Scientist: The target is a P27 family phage terminase small subunit from Mycobacteriales, possibly just one domain of it.
Target sequence: MTTRKKPTPPAHLSAGAKQAWKEVTAAHPDPATIVGPELEAYAVAIARHRDAADRIDTEGAIISDERGRPIPHPAFDIERHAQADIHRWAEKFAPDDSDPLGI
The starting design, an 82-residue minibinder: SVEALKRLLEEIQDLTGVSDEQVENFFRFLDFRLENGEYDPFFLFEVIAAFVDHLMNNRGLSEEVKRELRRMLREMEEEVQQ

A model of the two together, with the target as the first chain:
């Protein structure tokens, strides 16, 4: 009988990616089955999305560049790419609502 | 047109409660692009769509509001494309 039921996040992840990794594994019915480099990529994408979204919320959707010109916040590109990565992996790592048993 | 995109932004504000400052900044952006000959309605629409996507993912909007926002974006996208 193993004494460890919850894997720990890899040490090299940023604090935000570690938090996302912990959230995904805590929500999954059998977290040991999903641990690996793909889960790390998923957690990084979640952290990047959150960071980009927080910057947009704090700084505004339209900002001024160094010459005072109005431009879209550069974090929109980061948010979009991170969202696509999240969607790519969501079938594997987000519990599927169409399979309520999660087995 | 810029005016259609500005009306879209006002409708988005009504549904989501974004601040007047945010809408005014978008208006400055749209006006700046037009005044400098950099008017590309598809690009400008994509910037507004990115903002709406951000709101839908981060503001706790109801599913009813999200459906209405998606409908409005689809209609504007069709108008911008032809």
């Amino acid at each position: 009988m193993t004494t460890r039921k919850k894997p720990t996040p890899p040490a090299h992840l940023s604090a935000g990616a570690k938090q996302a990794w912990k959230e995904v594994t805590a929500a999954h019915p059998d977290p040991a089955t999903i641990v690996g480099p793909e889960l790390e990529a998923y957690a990084v994408a979640i952290a990047r999305h959150r960071d980009a979204a927080d910057r947009i919320d704090t700084e505004g959707a339209i900002i001024s560049d160094e010459r005072g010109r109005p431009i879209p916040h550069p974090a929109f590109d980061i948010e979009r790419h991170a969202q696509a990565d999240i969607h790519r992996w969501a079938e594997k790592f987000a519990p599927d609502d169409s399979d309520p048993l999660g087995i | 047109s810029v005016e259609a995109l500005k009306r879209l932004l006002e409708e988005i504000q009504d549904l989501t409660g974004v601040s007047d400052e945010q809408v005014e900044n978008f208006f400055r952006f749209l006006d700046f692009r037009l005044e400098n000959g950099e008017y590309d309605p598809f690009f400008l629409f994509e910037v507004i769509a990115a903002f709406v996507d951000h709101l839908m993912n981060n503001r706790g909007l109801s599913e009813e509001v999200k459906r209405e926002l998606r409908r409005m974006l689809r209609e504007m996208e069709e108008e911008v494309q032809q």
What is the site like?

Colleague: The target offers a strand region, including Ile62 and Arg69 to Pro72, a loop at Gly60 and Ala61, and helices carrying Asp57, Phe76, Glu79 and Arg80. The binder meets it with helices 2 and 3. Every structure and binding outcome here is a computed prediction, with nothing measured.

Scientist: Each step substitutes binder residues in the working design, the best so far. True or false: valine 47 to isoleucine with phenylalanine 51 to histidine strengthens binding.

Colleague: False; predicted binding gets weaker. Ile47 still rests on target Pro72, but His51 keeps only target Ala61 and loses Phe76. Binder Phe29 also leaves target Ile71. Thinner hydrophobic packing may be the cost.

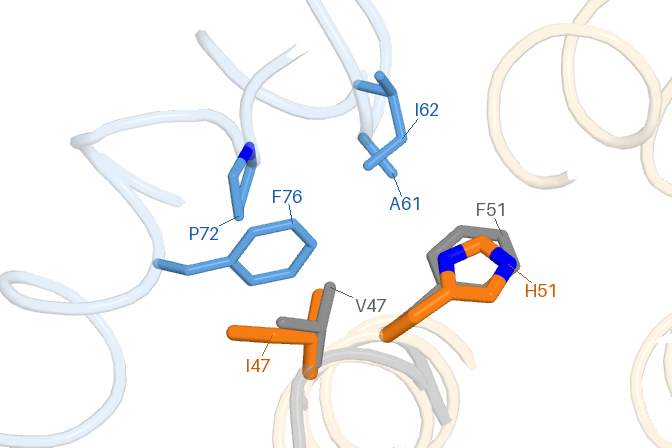
Phenylalanine 51 to histidine and valine 47 to isoleucine near target Ala61, Ile62, Pro72 and Phe76, with old side chains gray, new ones orange and target residues blue. Dashes in these pictures mark polar contacts in a single prediction; some don't hold up in repeat predictions, and the text doesn't count them.

Scientist: Does phenylalanine 29 to glycine, with phenylalanine 43 to tryptophan and valine 47 to leucine, enhance binding?

Colleague: No, predicted binding falls sharply, and no reliable pose emerges. Positions 43 and 47 sit by target Pro72, while binder Phe29 spans target Ile62, Pro70, Ile71 and Pro72. Losing that ring is a plausible cause.

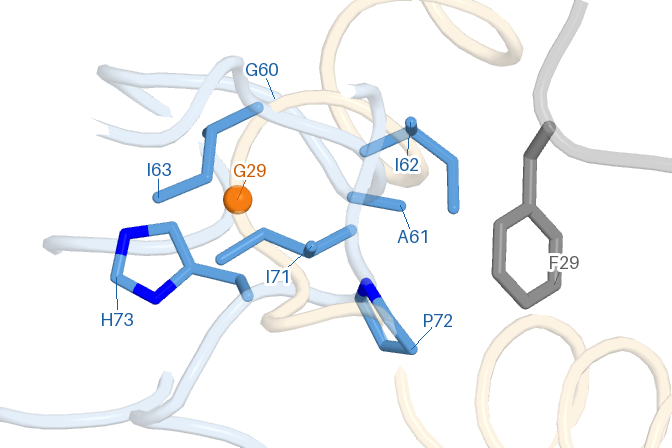
Phenylalanine 29 to glycine, overlaid on the earlier pose, near target Ile62, Ile71 and Pro72.

Scientist: I wonder whether asparagine 25 to valine with phenylalanine 29 to valine makes a weaker binder.

Colleague: Yes, far weaker in the prediction, with no dependable placement. Both original residues lie against target Ile62, and valine is probably too short to cover the same patch as binder Phe29.

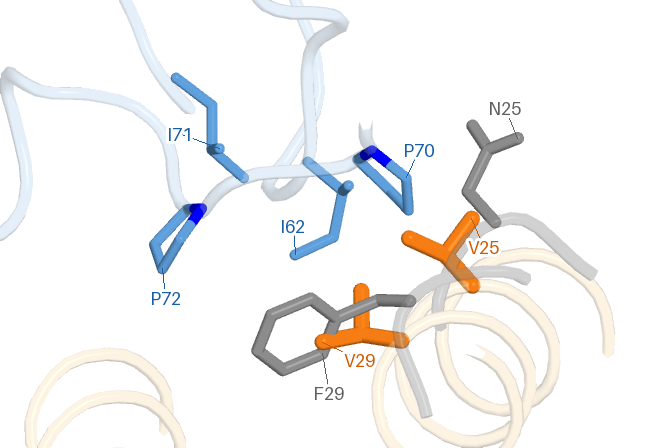
Phenylalanine 29 to valine and asparagine 25 to valine near target Ile62 and Pro70 to Pro72.

Scientist: I'm worried glutamine 22 to aspartate with alanine 50 to aspartate might wreck binding. Should I be?

Colleague: No, the pair is predicted to enhance it, and becomes the working design. Position 22 loses its hydrogen bond to the target's Ala61 backbone. But Asp50 keeps alanine's contact with target Phe76 and adds a salt bridge to Arg80, while binder Arg59 pairs with target Asp57. These attractions seem to outweigh having the target's negative Asp77 near Asp50.

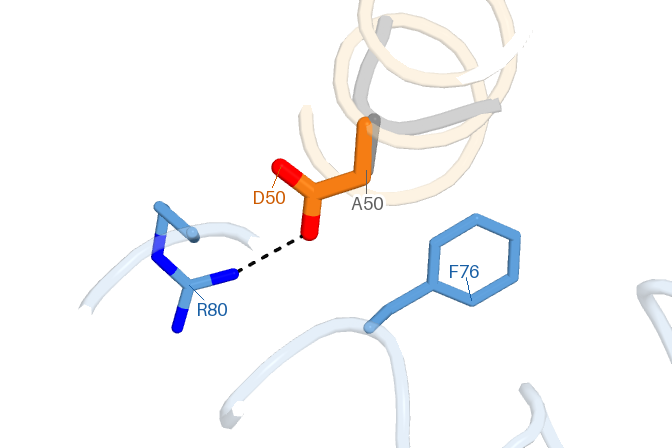
Alanine 50 to aspartate near target Phe76 and Arg80.

Scientist: Should asparagine 25 to glycine, alanine 49 to arginine and asparagine 57 to leucine go into affinity maturation?

Colleague: Yes; they boost predicted binding and are carried forward. Leu57 trades a hydrogen bond with target Gln83 for packing against His49, Gln83 and Leu101. Gly25 only grazes target Ile62, and position 49 makes no lasting contact. Binder Asp22 and Asn58 gain hydrogen bonds to the target's Ala61 backbone and His49, respectively, so the benefit may be shared.

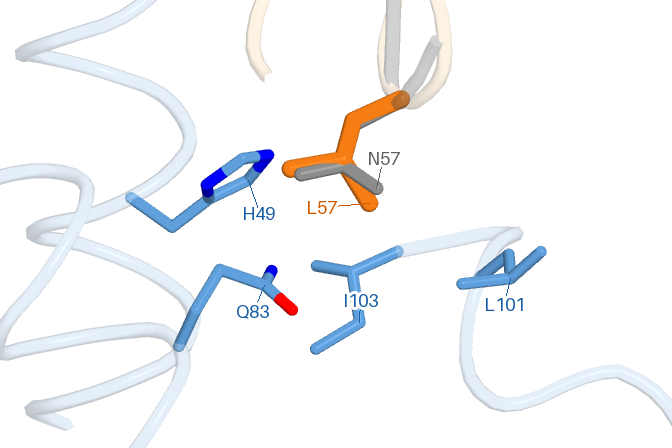
Asparagine 57 to leucine near target His49, Gln83, Leu101 and Ile103.

Scientist: True or false: glutamate 21 to arginine, phenylalanine 26 to methionine and valine 52 to isoleucine strengthen binding.

Colleague: True, predicted binding improves, and all three join the working design. Glu21 had no stable contact, whereas Arg21's long, donor-rich side chain hydrogen-bonds to the backbone of target Asp57 and Thr58 and lies against Gly60. Met26 keeps target Ile62 but releases Ala61, which binder Asp22 now packs against. Position 52 stays out of contact.

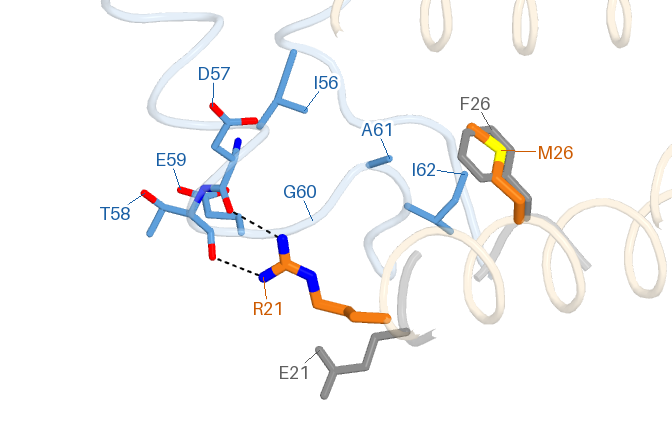
Glutamate 21 to arginine and phenylalanine 26 to methionine beside target Ile56 to Ile62.

Scientist: Does valine 47 to methionine with histidine 54 to methionine enhance binding?

Colleague: No, it greatly reduces predicted binding. Met47 retains target Pro72, and Met54 retains Ala53, Ile56, Phe76 and Glu79. However, histidine's hydrogen bonds to target Asp57 and Glu79 vanish, as do both of binder Asn58's. Packing alone apparently cannot satisfy this acidic patch.

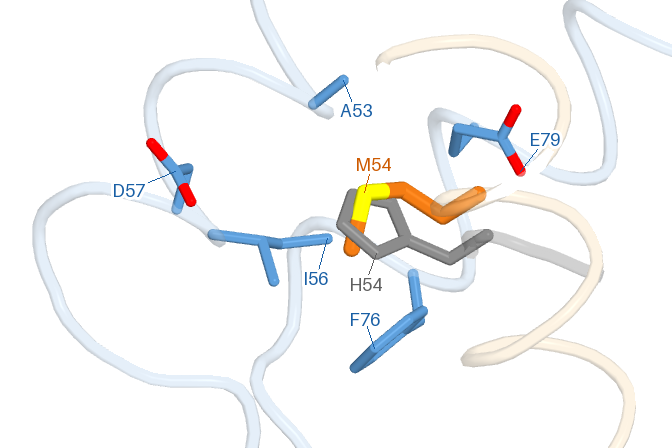
Histidine 54 to methionine among target Ala53, Ile56, Asp57, Phe76 and Glu79.

Scientist: Might glycine 25 to leucine, phenylalanine 29 to alanine and phenylalanine 51 to asparagine make a weaker binder?

Colleague: Yes, much weaker by prediction, with no trustworthy pose. The rings covering target Ile62, Pro70, Pro72 and Ala61 are gone, and a leucine added near Ile62 apparently cannot compensate.

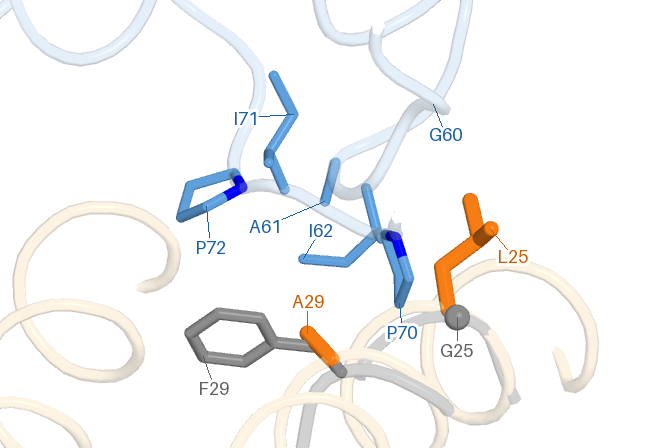
Phenylalanine 29 to alanine and glycine 25 to leucine, overlaid on the earlier pose, near target Ile62 and Pro70 to Pro72.

Scientist: Should I worry about aspartate 22 to leucine with phenylalanine 32 to methionine?

Colleague: Yes, binding is predicted to worsen greatly. Leu22 lies against target Gly60 and Ala61 but cannot make aspartate's hydrogen bond. Met32 keeps target Pro70 and loses Arg69. Small packing gains elsewhere do not appear to cover these losses.

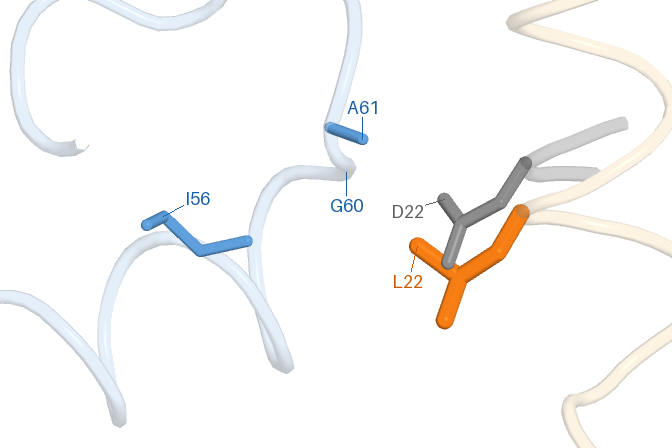
Aspartate 22 to leucine near target Ile56, Gly60 and Ala61.

Scientist: Should arginine 21 to glutamine, aspartate 50 to serine and arginine 59 to lysine go forward?

Colleague: No; they undermine predicted binding. Lys59 preserves the salt bridge to target Asp57, but Gln21 loses arginine's contacts, and neutral Ser50 touches target Phe76 without bridging to Arg80. Either loss could matter.

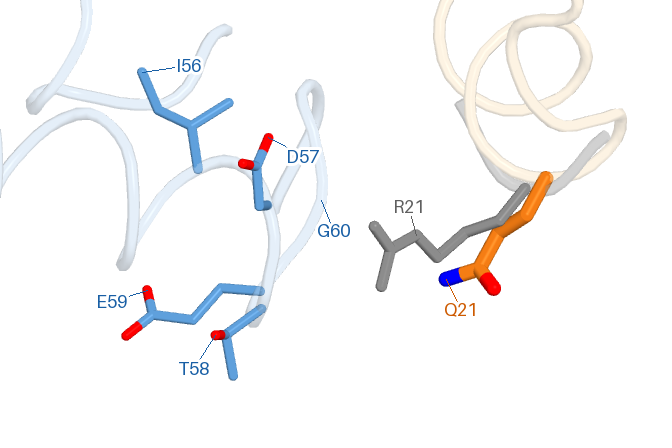
Arginine 21 to glutamine beside target Ile56 to Gly60.

Scientist: True or false: phenylalanine 29 to isoleucine, histidine 54 to asparagine and leucine 57 to threonine strengthen binding.

Colleague: False; predicted binding gets far weaker, and the binder shifts. Ile29 still covers the target's strand region and Thr57 still meets target Gln83. Asn54, though, keeps only target Phe76 and loses both hydrogen bonds, suggesting it cannot anchor helix 3 as histidine does.

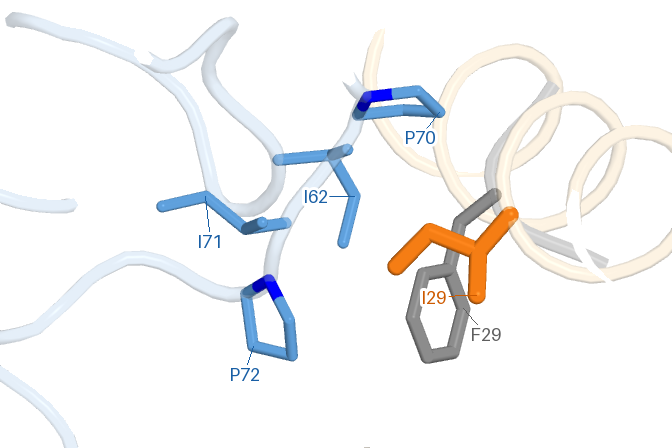
Phenylalanine 29 to isoleucine near target Ile62 and Pro70 to Pro72.

Scientist: Does glycine 25 to isoleucine, with phenylalanine 32 to tyrosine and phenylalanine 51 to tyrosine, enhance binding?

Colleague: No, it reduces predicted binding. Ile25 packs against target Ile62, Tyr32 keeps Arg69 and Pro70, and Tyr51 adds Phe76. Yet binder Arg21 and Asp22 lose their hydrogen bonds to the target backbone, perhaps displaced by the added bulk.

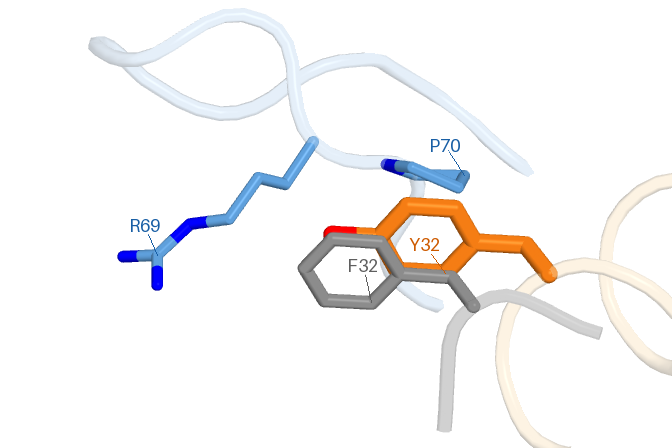
Phenylalanine 32 to tyrosine near target Arg69 and Pro70.

Scientist: Could you tell me whether arginine 28 to glycine, phenylalanine 29 to glutamine and leucine 57 to phenylalanine weaken the binder?

Colleague: Yes, it is predicted to be weaker. Position 28 only skims target Pro70 either way, and polar Gln29 loses that proline. Phe57 leaves target Gln83 for His49, Pro100 and Leu101, possibly crowding binder Asn58, whose bond to His49 disappears.

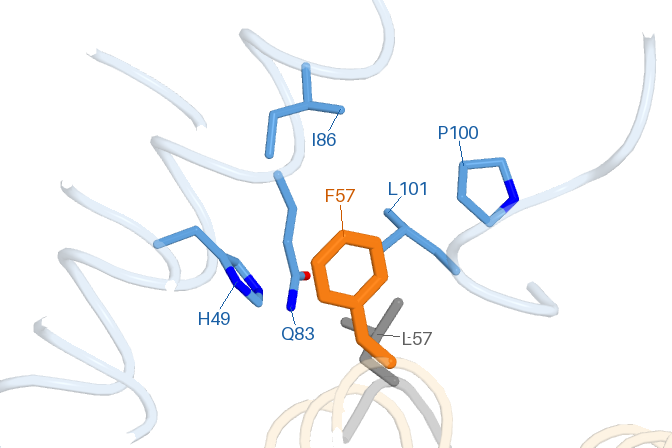
Leucine 57 to phenylalanine near target His49, Gln83, Pro100 and Leu101.

Scientist: I'm worried about phenylalanine 43 to tryptophan, leucine 57 to glutamate and asparagine 58 to valine. Should I be?

Colleague: Yes, predicted binding drops steeply, and the pose moves. Trp43 sits more fully on target Pro72, and Glu57 swaps Gln83 for His49. Val58 cannot hydrogen-bond to target His49 or Glu79, and binder His54 loses its bond to target Asp57. The polar network again looks important.

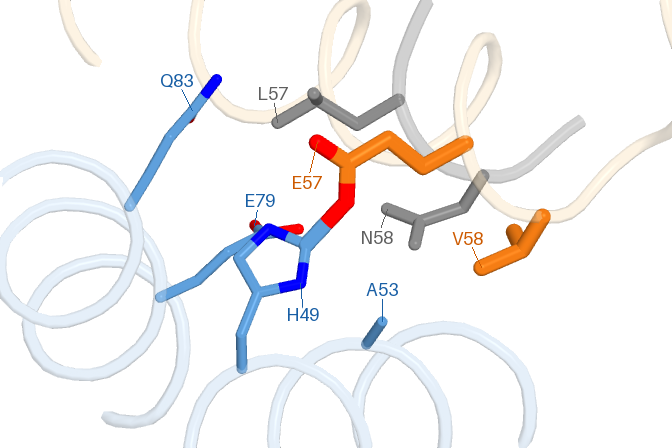
Leucine 57 to glutamate and asparagine 58 to valine near target His49, Ala53, Glu79 and Gln83.

Scientist: Should aspartate 22 to glutamine, glycine 25 to asparagine and aspartate 50 to alanine go into affinity maturation?

Colleague: No; these reversions badly undermine predicted binding. Ala50 loses the bridge to target Arg80, Gln22 and Asn25 merely brush target Ala61 and Ile62, and binder Arg21 loses its backbone bonds. Gln22 did bond to Ala61 in the starting design, so context evidently matters.

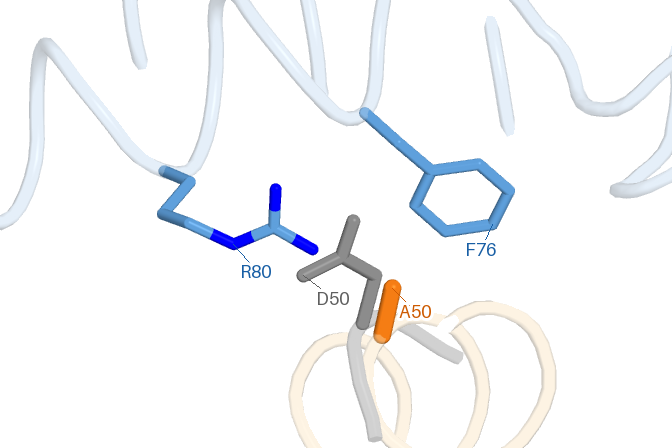
Aspartate 50 to alanine near target Phe76 and Arg80.

Scientist: True or false: phenylalanine 29 to leucine with aspartate 50 to lysine strengthens binding.

Colleague: False; modelled binding gets much weaker. Leu29 loses target Pro72. Lys50 forms a salt bridge with target Asp77 but gives up Arg80, whose positive charge may now repel it.

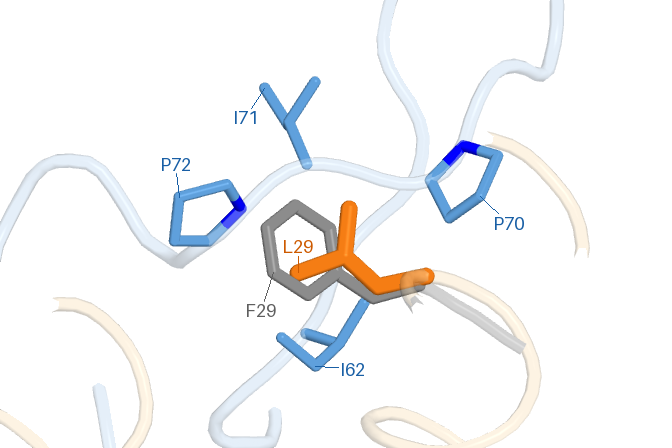
Phenylalanine 29 to leucine near target Ile62 and Pro70 to Pro72.

Scientist: Does arginine 21 to lysine, with aspartate 50 to proline and histidine 54 to glutamine, enhance binding?

Colleague: No, predicted binding is greatly reduced, with no credible pose. Three polar anchors change together, including those to target Arg80 and Glu79, and proline may also distort helix 3.

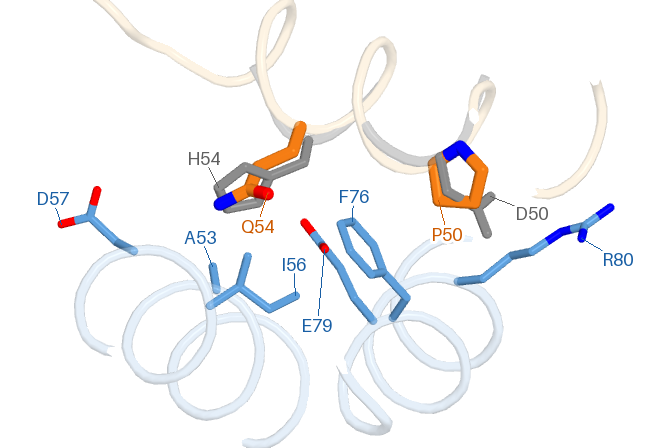
Histidine 54 to glutamine and aspartate 50 to proline near target Asp57, Phe76, Glu79 and Arg80.

Scientist: I wonder whether glutamate 63 to aspartate with glutamine 81 to asparagine makes a weaker binder.

Colleague: Not weaker, just about equivalent in the prediction. Both are conservative substitutions in helix 4, with no steady target contact before or after. The working design stays as it is.

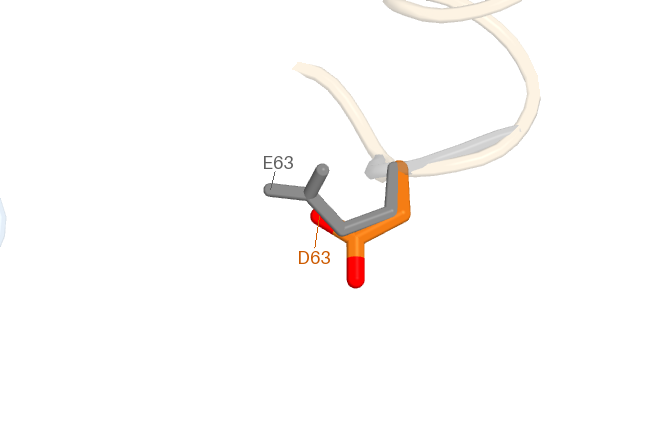
Glutamate 63 to aspartate, with no target residue close enough to draw.

Scientist: Should I worry about phenylalanine 32 to tryptophan with aspartate 50 to glutamate?

Colleague: Yes, binding is predicted to worsen. Trp32 keeps target Arg69 and Pro70, while Glu50 keeps Phe76 and the Arg80 bridge and also packs against that arginine. The contacts do not explain the decline.

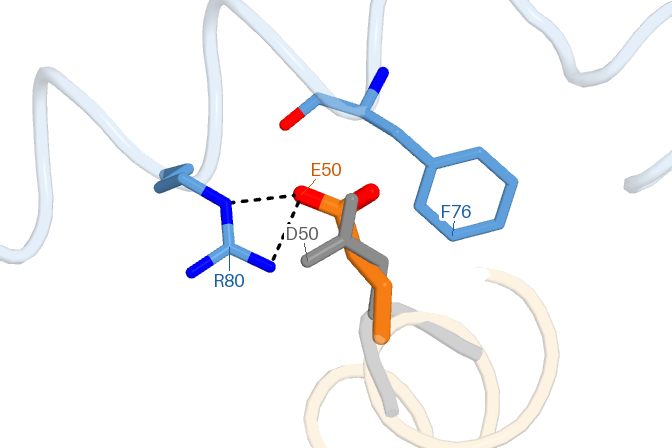
Aspartate 50 to glutamate near target Phe76 and Arg80.

Scientist: Which design is best overall?

Colleague: The one combining the fourth, fifth and sixth steps. Its interface is modelled confidently, and it is predicted to bind far better than the starting design.
Final sequence: SVEALKRLLEEIQDLTGVSDRDVEGMFRFLDFRLENGEYDPFFLFEVIRDFIDHLMLNRGLSEEVKRELRRMLREMEEEVQQ

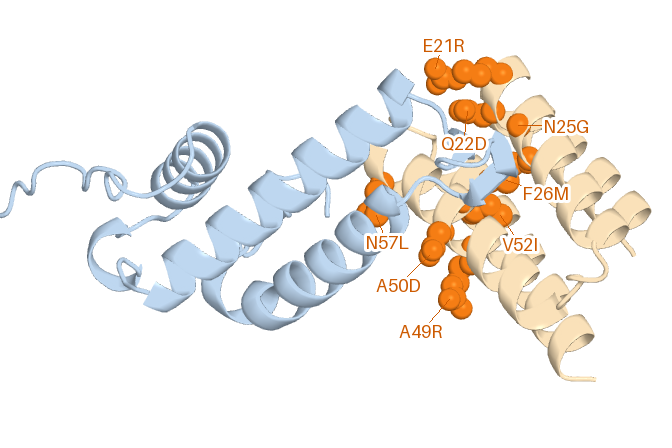
The final complex, with the target pale blue, the binder pale orange and side chains that differ from the start as orange spheres.

Scientist: What does this target want from a binder?

Colleague: The predictions favor hydrophobic cover with well-placed polar anchors, though no substitution is tested alone. On the binder, they favor Phe29 and Phe32 over the target's strand region, supported by Met26, Val47 and Phe51, with Leu57 against target Gln83. Arg21 and Asp22 hydrogen-bond to the target backbone around its loop. His54 and Asn58 supply hydrogen bonds to target Asp57, Glu79 and His49. Position 50 suits a short acid facing target Arg80, and position 59 a positive charge facing target Asp57.

They disfavor shrinking the binder's aromatic side chains, putting nonpolar residues at 22, 54 or 58, and removing or reversing the charge at 50. Extra packing is a poor trade in these predictions when it costs the hydrogen bonds.